Changing a nanobody against an ASCH domain-containing protein

The target was an ASCH domain-containing protein from Rhodobacterales, possibly a single domain of it: MATLHLPLKGVYFDQIKSGEKVEEYRLATPFWVKRIEGREYDGIELAKGYPPKGDTSRRITRQWRGYRKTTITHPHFGPDPVEVYAIRVNP

The starting binder was this nanobody, numbered sequentially along the chain: QVQLQESGGGLVQPGGSLRLSCAASGSDVHFDMMGWYRQAPGKQRELVAAIYEAGYTKYADSVKGRFTISRDNAKNTVYLQMNSLKPEDTAVYYCTALNLDLRRFYWGQGTQVTVSS

This is the structural model for those sequences.
Amino acid sequence: MATLHLPLKGVYFDQIKSGEKVEEYRLATPFWVKRIEGREYDGIELAKGYPPKGDTSRRITRQWRGYRKTTITHPHFGPDPVEVYAIRVNP
Amino acid sequence: QVQLQESGGGLVQPGGSLRLSCAASGSDVHFDMMGWYRQAPGKQRELVAAIYEAGYTKYADSVKGRFTISRDNAKNTVYLQMNSLKPEDTAVYYCTALNLDLRRFYWGQGTQVTVSS
Repeated sequence: MATLHLPLKGVYFDQIKSGEKVEEYRLATPFWVKRIEGREYDGIELAKGYPPKGDTSRRITRQWRGYRKTTITHPHFGPDPVEVYAIRVNP
Repeated sequence: QVQLQESGGGLVQPGGSLRLSCAASGSDVHFDMMGWYRQAPGKQRELVAAIYEAGYTKYADSVKGRFTISRDNAKNTVYLQMNSLKPEDTAVYYCTALNLDLRRFYWGQGTQVTVSS
């Protein structure tokens, strides 16, 4: 039984907890390719930083609903194409 | 408001070394990537080196083995150690940073590196 663990900065964690943020982006680096590409999980654990075990206020769980992989070519992401995973973290 | 401030550029002889530094100012800004681009006269801007959160680094083929990128996350500072410099490395070097969540790519003002006899 496998769970994807996503540590987040506090403001982005709060946005996901509130339902405001429905996708969480990760750059398609080797680290994330290994963890996301072609993978299936039982769930996602999102954490506000690296909380101690048992701290439920800084942890939330979501169903794994997959991801989309996309390449963004837009000046807001720089002059080169940027390949990202958009992980679904809210309905 | 994010500002990127480069330092460490200058004139150096072939075979010499320089270390570029770039400090990001602005509290609470997360960067998924920091890096360096360069632009030589009459040429397009090109990626020189990038460093990502998990310590993954990427280099242009022309600088592999000579340049090393590193990052001090506590200071939001990125460094480029440039060794064995060649005249073809002459360019304006730009510090860069990417925040995926804000959909923002930041540029410094650039620092001149000139490699000449």

All structures were predicted, and every outcome rests on computed scoring of their interfaces rather than on measurement.

The first mutant, L100R/L102T in CDR3, was far inferior by the score to the starting design, which remained the baseline. Binder Leu100 had nestled among target Tyr25, Arg26, Leu27, Phe77 and Val84, whereas Leu102 only grazed target Tyr12. The mutant could not be placed reliably on the target. A charge in that largely hydrophobic site was the likelier cause, although the two changes were not separated.

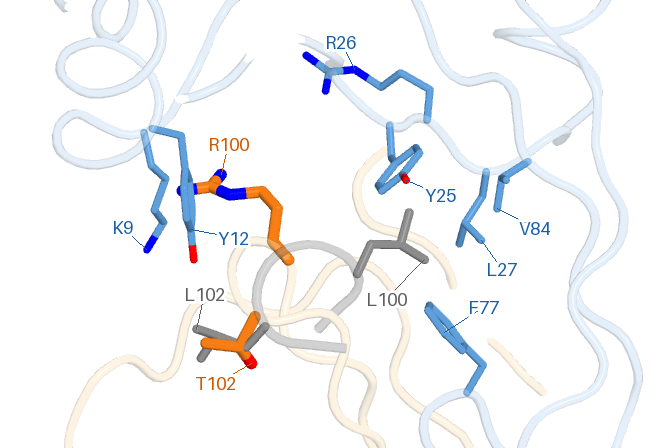
L100R/L102T laid onto the earlier pose, with old side chains in gray, new ones in orange and target residues, including Tyr12, Leu27 and Phe77, in blue. Throughout, dashed lines are the polar contacts of just the one model drawn; some don't hold up in repeat predictions, and the text doesn't count them.

F105I, further along CDR3, was predicted to impair binding. Binder Phe105 had rested against target Phe77, Gly78 and Pro79, with a backbone-to-backbone hydrogen bond to His76. Isoleucine instead met target Ile72 and His74 in a shifted pose, and binder Leu98 and Leu100 lost their hold on target Phe77.

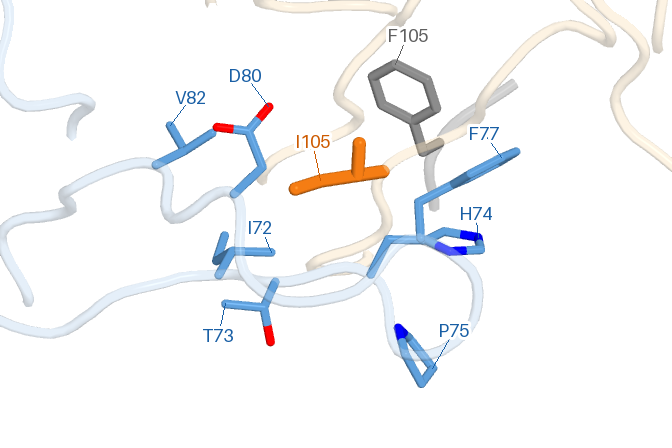
F105I with target Ile72, His74 and Phe77.

With F105L, the modelled interface also deteriorated. Leucine only brushed target Ile72, Thr73, His74 and Val82, and the binder shifted again. Hydrophobicity alone was apparently no substitute for the flat phenyl ring.

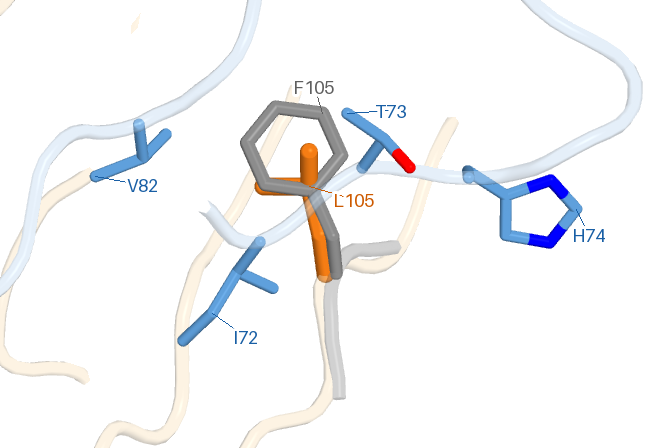
F105L with target Ile72, Thr73, His74 and Val82, the old binder laid onto the new pose.

The CDR1 change D32I was predicted to impair binding severely. Binder Asp32 had lain against target Leu27, seemingly a suitable partner for isoleucine, yet no dependable pose emerged. That contact did not explain the loss; aspartate may have helped to shape the loop.

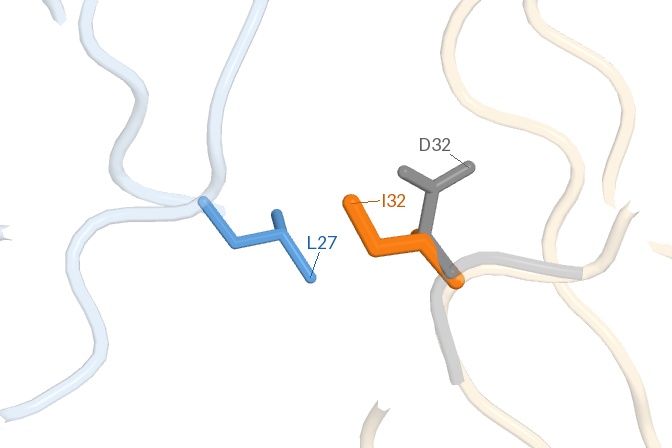
D32I with target Leu27.

Y52W, in CDR2, was far inferior by the score. Binder Tyr52 had leaned on target Leu27 and Thr29, and with tryptophan the binder's placement became uncertain. The larger ring system perhaps did not fit there.

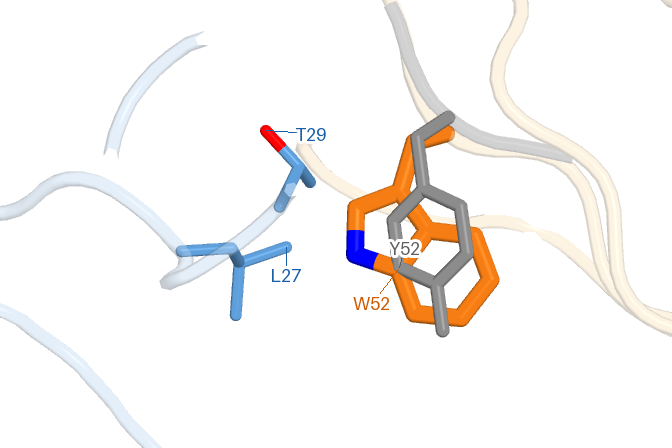
Y52W with target Leu27 and Thr29.

N99D, in CDR3, left the score about the same. Binder Asn99 had scarcely reached target Tyr12, whereas aspartate formed a salt bridge with target Lys9, which also gained a backbone hydrogen bond from binder His30. The cost of stripping water from the charges may have offset their attraction, and the change was not kept.

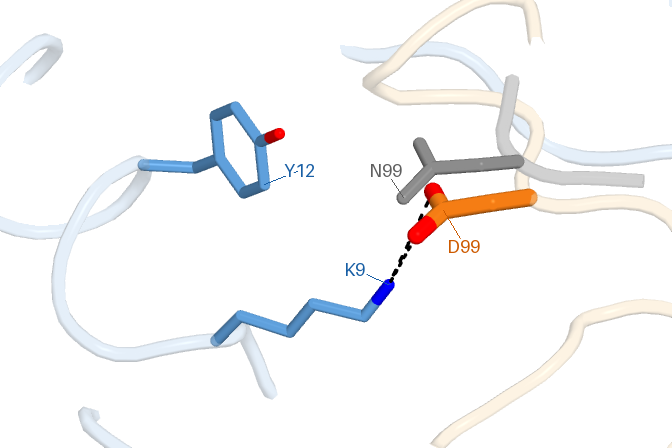
N99D with target Lys9 and Tyr12.

The modelled interface deteriorated with the CDR3 pair D101W/F105W. Binder Trp101 still touched target Tyr12 but lacked the aspartate's salt bridge to target Lys21. Binder Trp105 left the phenylalanine's site for target Ile72 through Pro75 and Val82, hydrogen bonding to the backbone of Thr73. The shift in pose resembled those of the other position 105 mutants, which cast suspicion on F105W without isolating it.

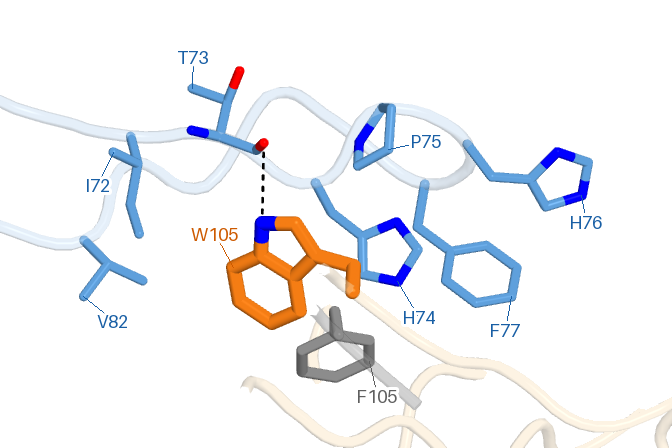
F105W with target Ile72 through Phe77 and Val82.

V29G, in CDR1, made little difference by the score and was set aside. Neither residue touched the target consistently. Elsewhere, binder Asp101 exchanged its salt bridge with target Lys21 for a backbone hydrogen bond to target Tyr12, while binder Leu100 lost target Val84 and binder Arg103 lost its hydrogen bond to target Tyr25.

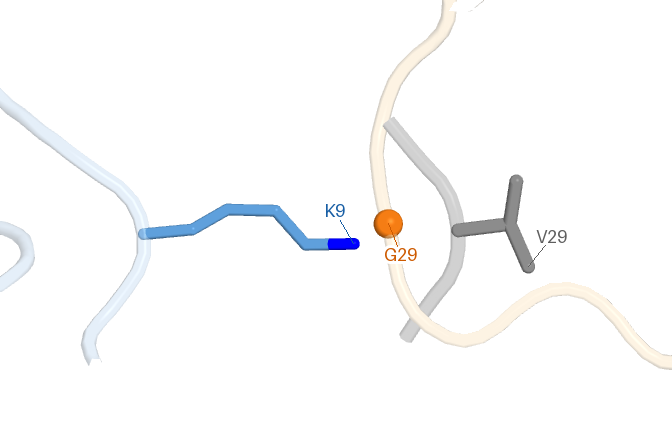
V29G with target Lys9, the old binder laid onto the new pose.

A54Y, in CDR2, was predicted to improve binding and became the baseline. Binder Ala54 had hardly reached target Phe31, but tyrosine lay against both Phe31 and Trp32 in a target helix. Covering this aromatic patch probably supplied the gain, which came despite the loss of the hydrogen bond from binder Arg103 to target Tyr25.

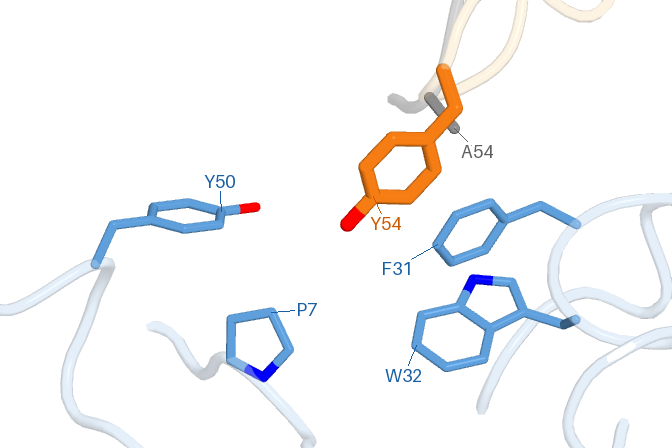
A54Y with target Pro7, Phe31, Trp32 and Tyr50.

Against that new baseline, Y54S was far inferior by the score. The small, polar serine made no lasting contact where tyrosine had covered target Phe31 and Trp32. The pose moved too, separating binder Asp32 from target Leu27 and costing framework Tyr37 its contact with target Pro79 and its hydrogen bond to target Asp80.

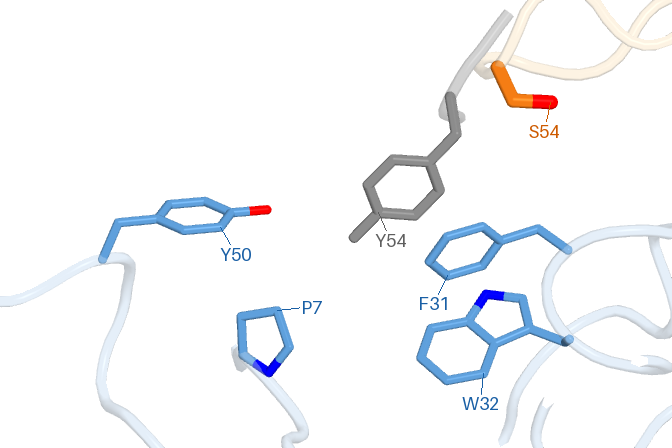
Y54S with target Phe31 and Trp32.

D101N left predicted binding essentially unchanged and was not adopted on its own. Binder Asp101 had paired with target Lys21 but also sat near the like charge of target Glu24. Asparagine kept the contact with target Tyr12 and hydrogen bonded to Lys21, so lost attraction and relieved repulsion may have cancelled.

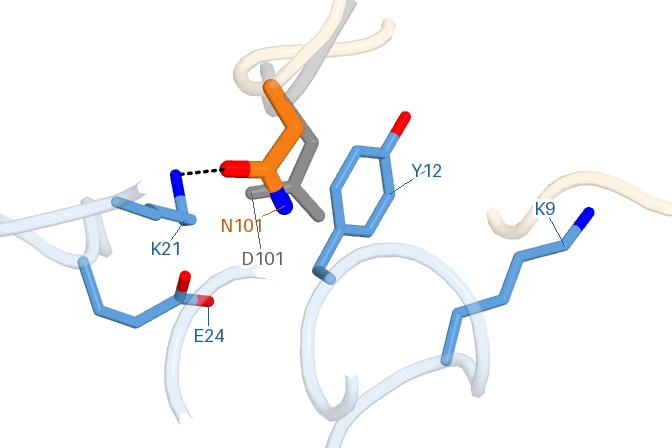
D101N with target Tyr12, Lys21 and Glu24.

With D101N/R103G, the modelled interface improved, and both changes entered the baseline. Binder Asn101 behaved as before. In the same loop, Arg103 had lain against target Phe77, whereas glycine only skimmed target His76 and Phe77. Since D101N alone had been neutral, R103G made the difference, at least alongside Asn101. The contacts did not show why, but removing a long, charged side chain may have let CDR3 settle more easily.

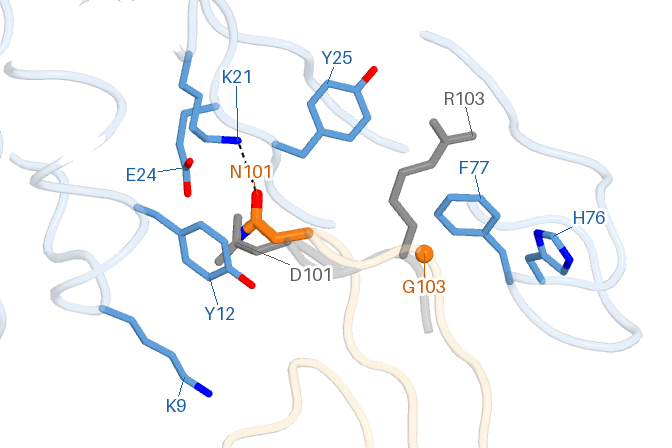
D101N/R103G with target Tyr12, Lys21, Glu24, His76 and Phe77.

L100F was predicted to impair binding greatly. Phenylalanine retained most of the leucine's target neighbours, trading Arg26 for Ile72. However, the baseline's salt bridge from binder Asp28 to target Lys9 disappeared, as did the hydrogen bond from binder Asn101 to target Lys21. The ring was probably too bulky to sit here without disturbing other contacts.

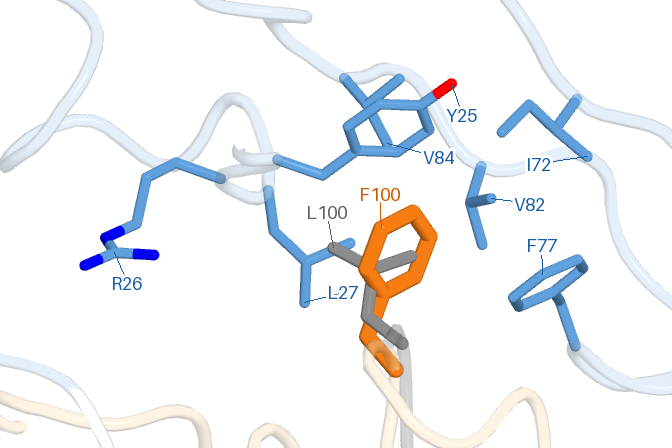
L100F with target Tyr25, Arg26, Leu27, Ile72, Phe77 and Val84.

The modelled interface deteriorated sharply with V29E/Y54N. Binder Val29 had lightly touched target Lys9, and glutamate found no regular partner. Binder Asn54 hydrogen bonded to target Thr29 instead of covering Phe31 and Trp32. The pose shifted, breaking the links from binder Asp28 to target Lys9 and from binder Tyr37 to target Pro79. Losing Tyr54 was a plausible cause, given Y54S, but V29E may have contributed.

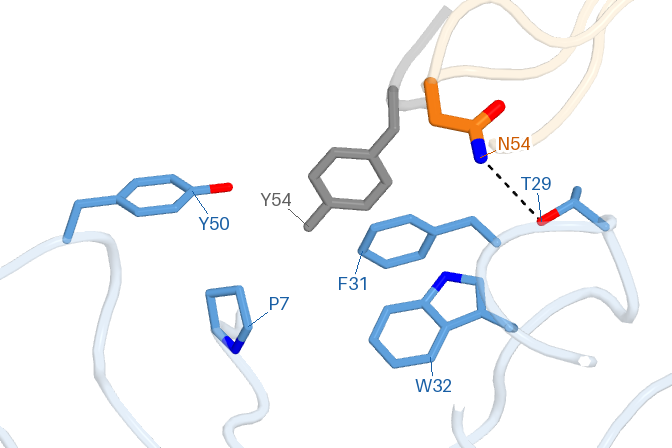
Y54N with target Thr29, Phe31 and Trp32.

M34T, in CDR1, scored about level with the baseline and was not retained. Neither methionine nor threonine maintained contact with the target, consistent with a position outside the interface.

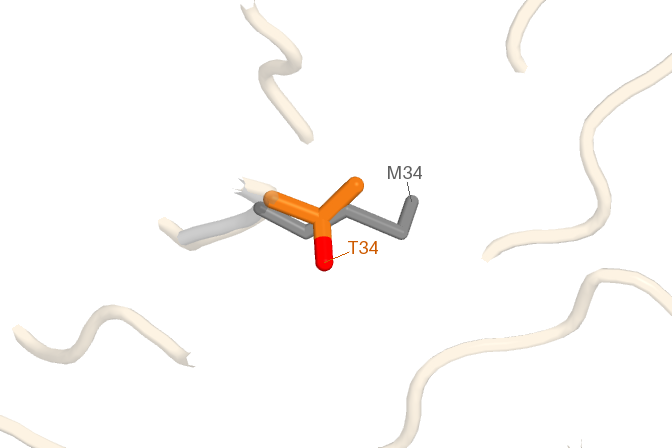
M34T, with no target residue close enough to be drawn.

N99S was predicted to leave binding much as it was, so the baseline stood. Serine gave up the asparagine's faint contact with target Tyr12. Binder Glu53 gained a hydrogen bond to target Trp32, without evident benefit.

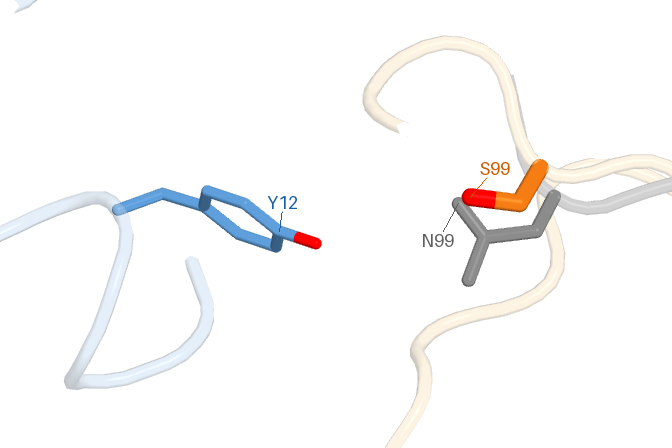
N99S with target Tyr12.

L102G, in CDR3, was superior by the score and was carried forward. Binder Leu102 had only grazed target Tyr12, whereas glycine hydrogen bonded to it through the backbone. Binder Asn99 also gained a hydrogen bond to Tyr12, and binder Asn101 added bonds to target Glu24 and the backbone of target Tyr25. Glycine allows backbone angles that other residues disfavor, which may have let the loop bring its polar groups to these partners.

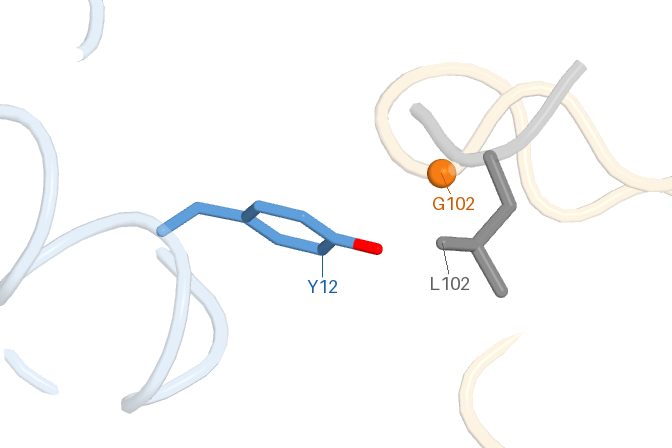
L102G with target Tyr12.

Y56L, in CDR2, made the modelled interface deteriorate greatly. Binder Tyr56 had spanned target Thr29 and Pro30, but leucine reached only Thr29. Binder Tyr37 also lost target Asp80, and binder Leu100 lost target Phe77. Aromatic rings stack well on proline, and that pairing may have steadied the wider interface.

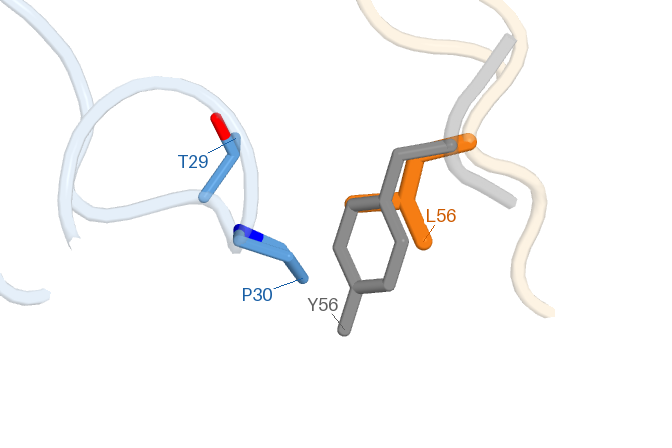
Y56L with target Thr29 and Pro30.

G103S was comparable to the baseline by the score and was not taken up. Serine rested against target Phe77, which glycine had only skimmed. Arginine had made that contact too, so small size seemed to matter more here than touching Phe77.

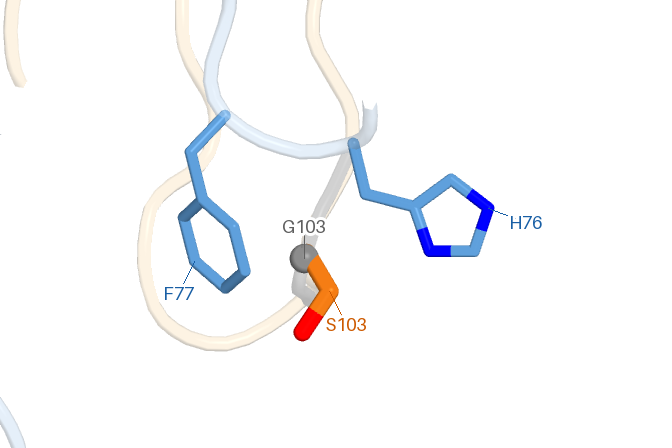
G103S with target His76 and Phe77.

The best design carried A54Y/D101N/L102G/R103G, had a confidently predicted interface and was far superior to the start by the score. Its sequence was: QVQLQESGGGLVQPGGSLRLSCAASGSDVHFDMMGWYRQAPGKQRELVAAIYEYGYTKYADSVKGRFTISRDNAKNTVYLQMNSLKPEDTAVYYCTALNLNGGRFYWGQGTQVTVSS

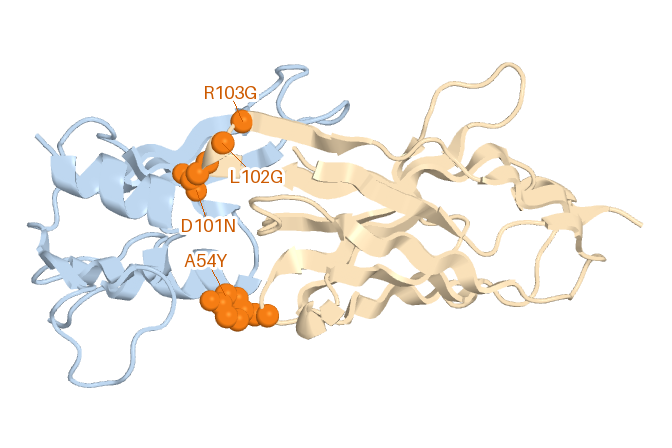
The whole final complex, with the target in pale blue, the binder in pale orange and side chains that differ from the start as orange spheres.

The predictions favored a binder with closely fitted hydrophobic anchors in CDR3: Leu100 among target Tyr25, Arg26, Leu27, Phe77 and Val84, and Phe105 along the target loop from His76 to Pro79. In CDR2 they favored tyrosines, with Tyr52 on target Leu27 and Thr29, Tyr54 on target Phe31 and Trp32, and Tyr56 on target Thr29 and Pro30. Binder Asp32 was preferred to isoleucine beside target Leu27. Binder Tyr37, Leu98 and Trp107 also lined the target stretch from Phe77 to Asp80, and binder Asp28 paired with target Lys9, although these positions were never varied.

Facing target Tyr12, Lys21 and Glu24, the predictions favored a neutral hydrogen-bonding Asn101 in the binder, followed by Gly102 and a small residue, glycine or serine, at 103. The single changes tried at binder positions 29, 34 and 99 mattered little. The choices to avoid, as modelled, were a larger ring at 52, small polar residues at 54, leucine at 56, phenylalanine or probably a charge at 100, and aliphatic residues or probably tryptophan at 105.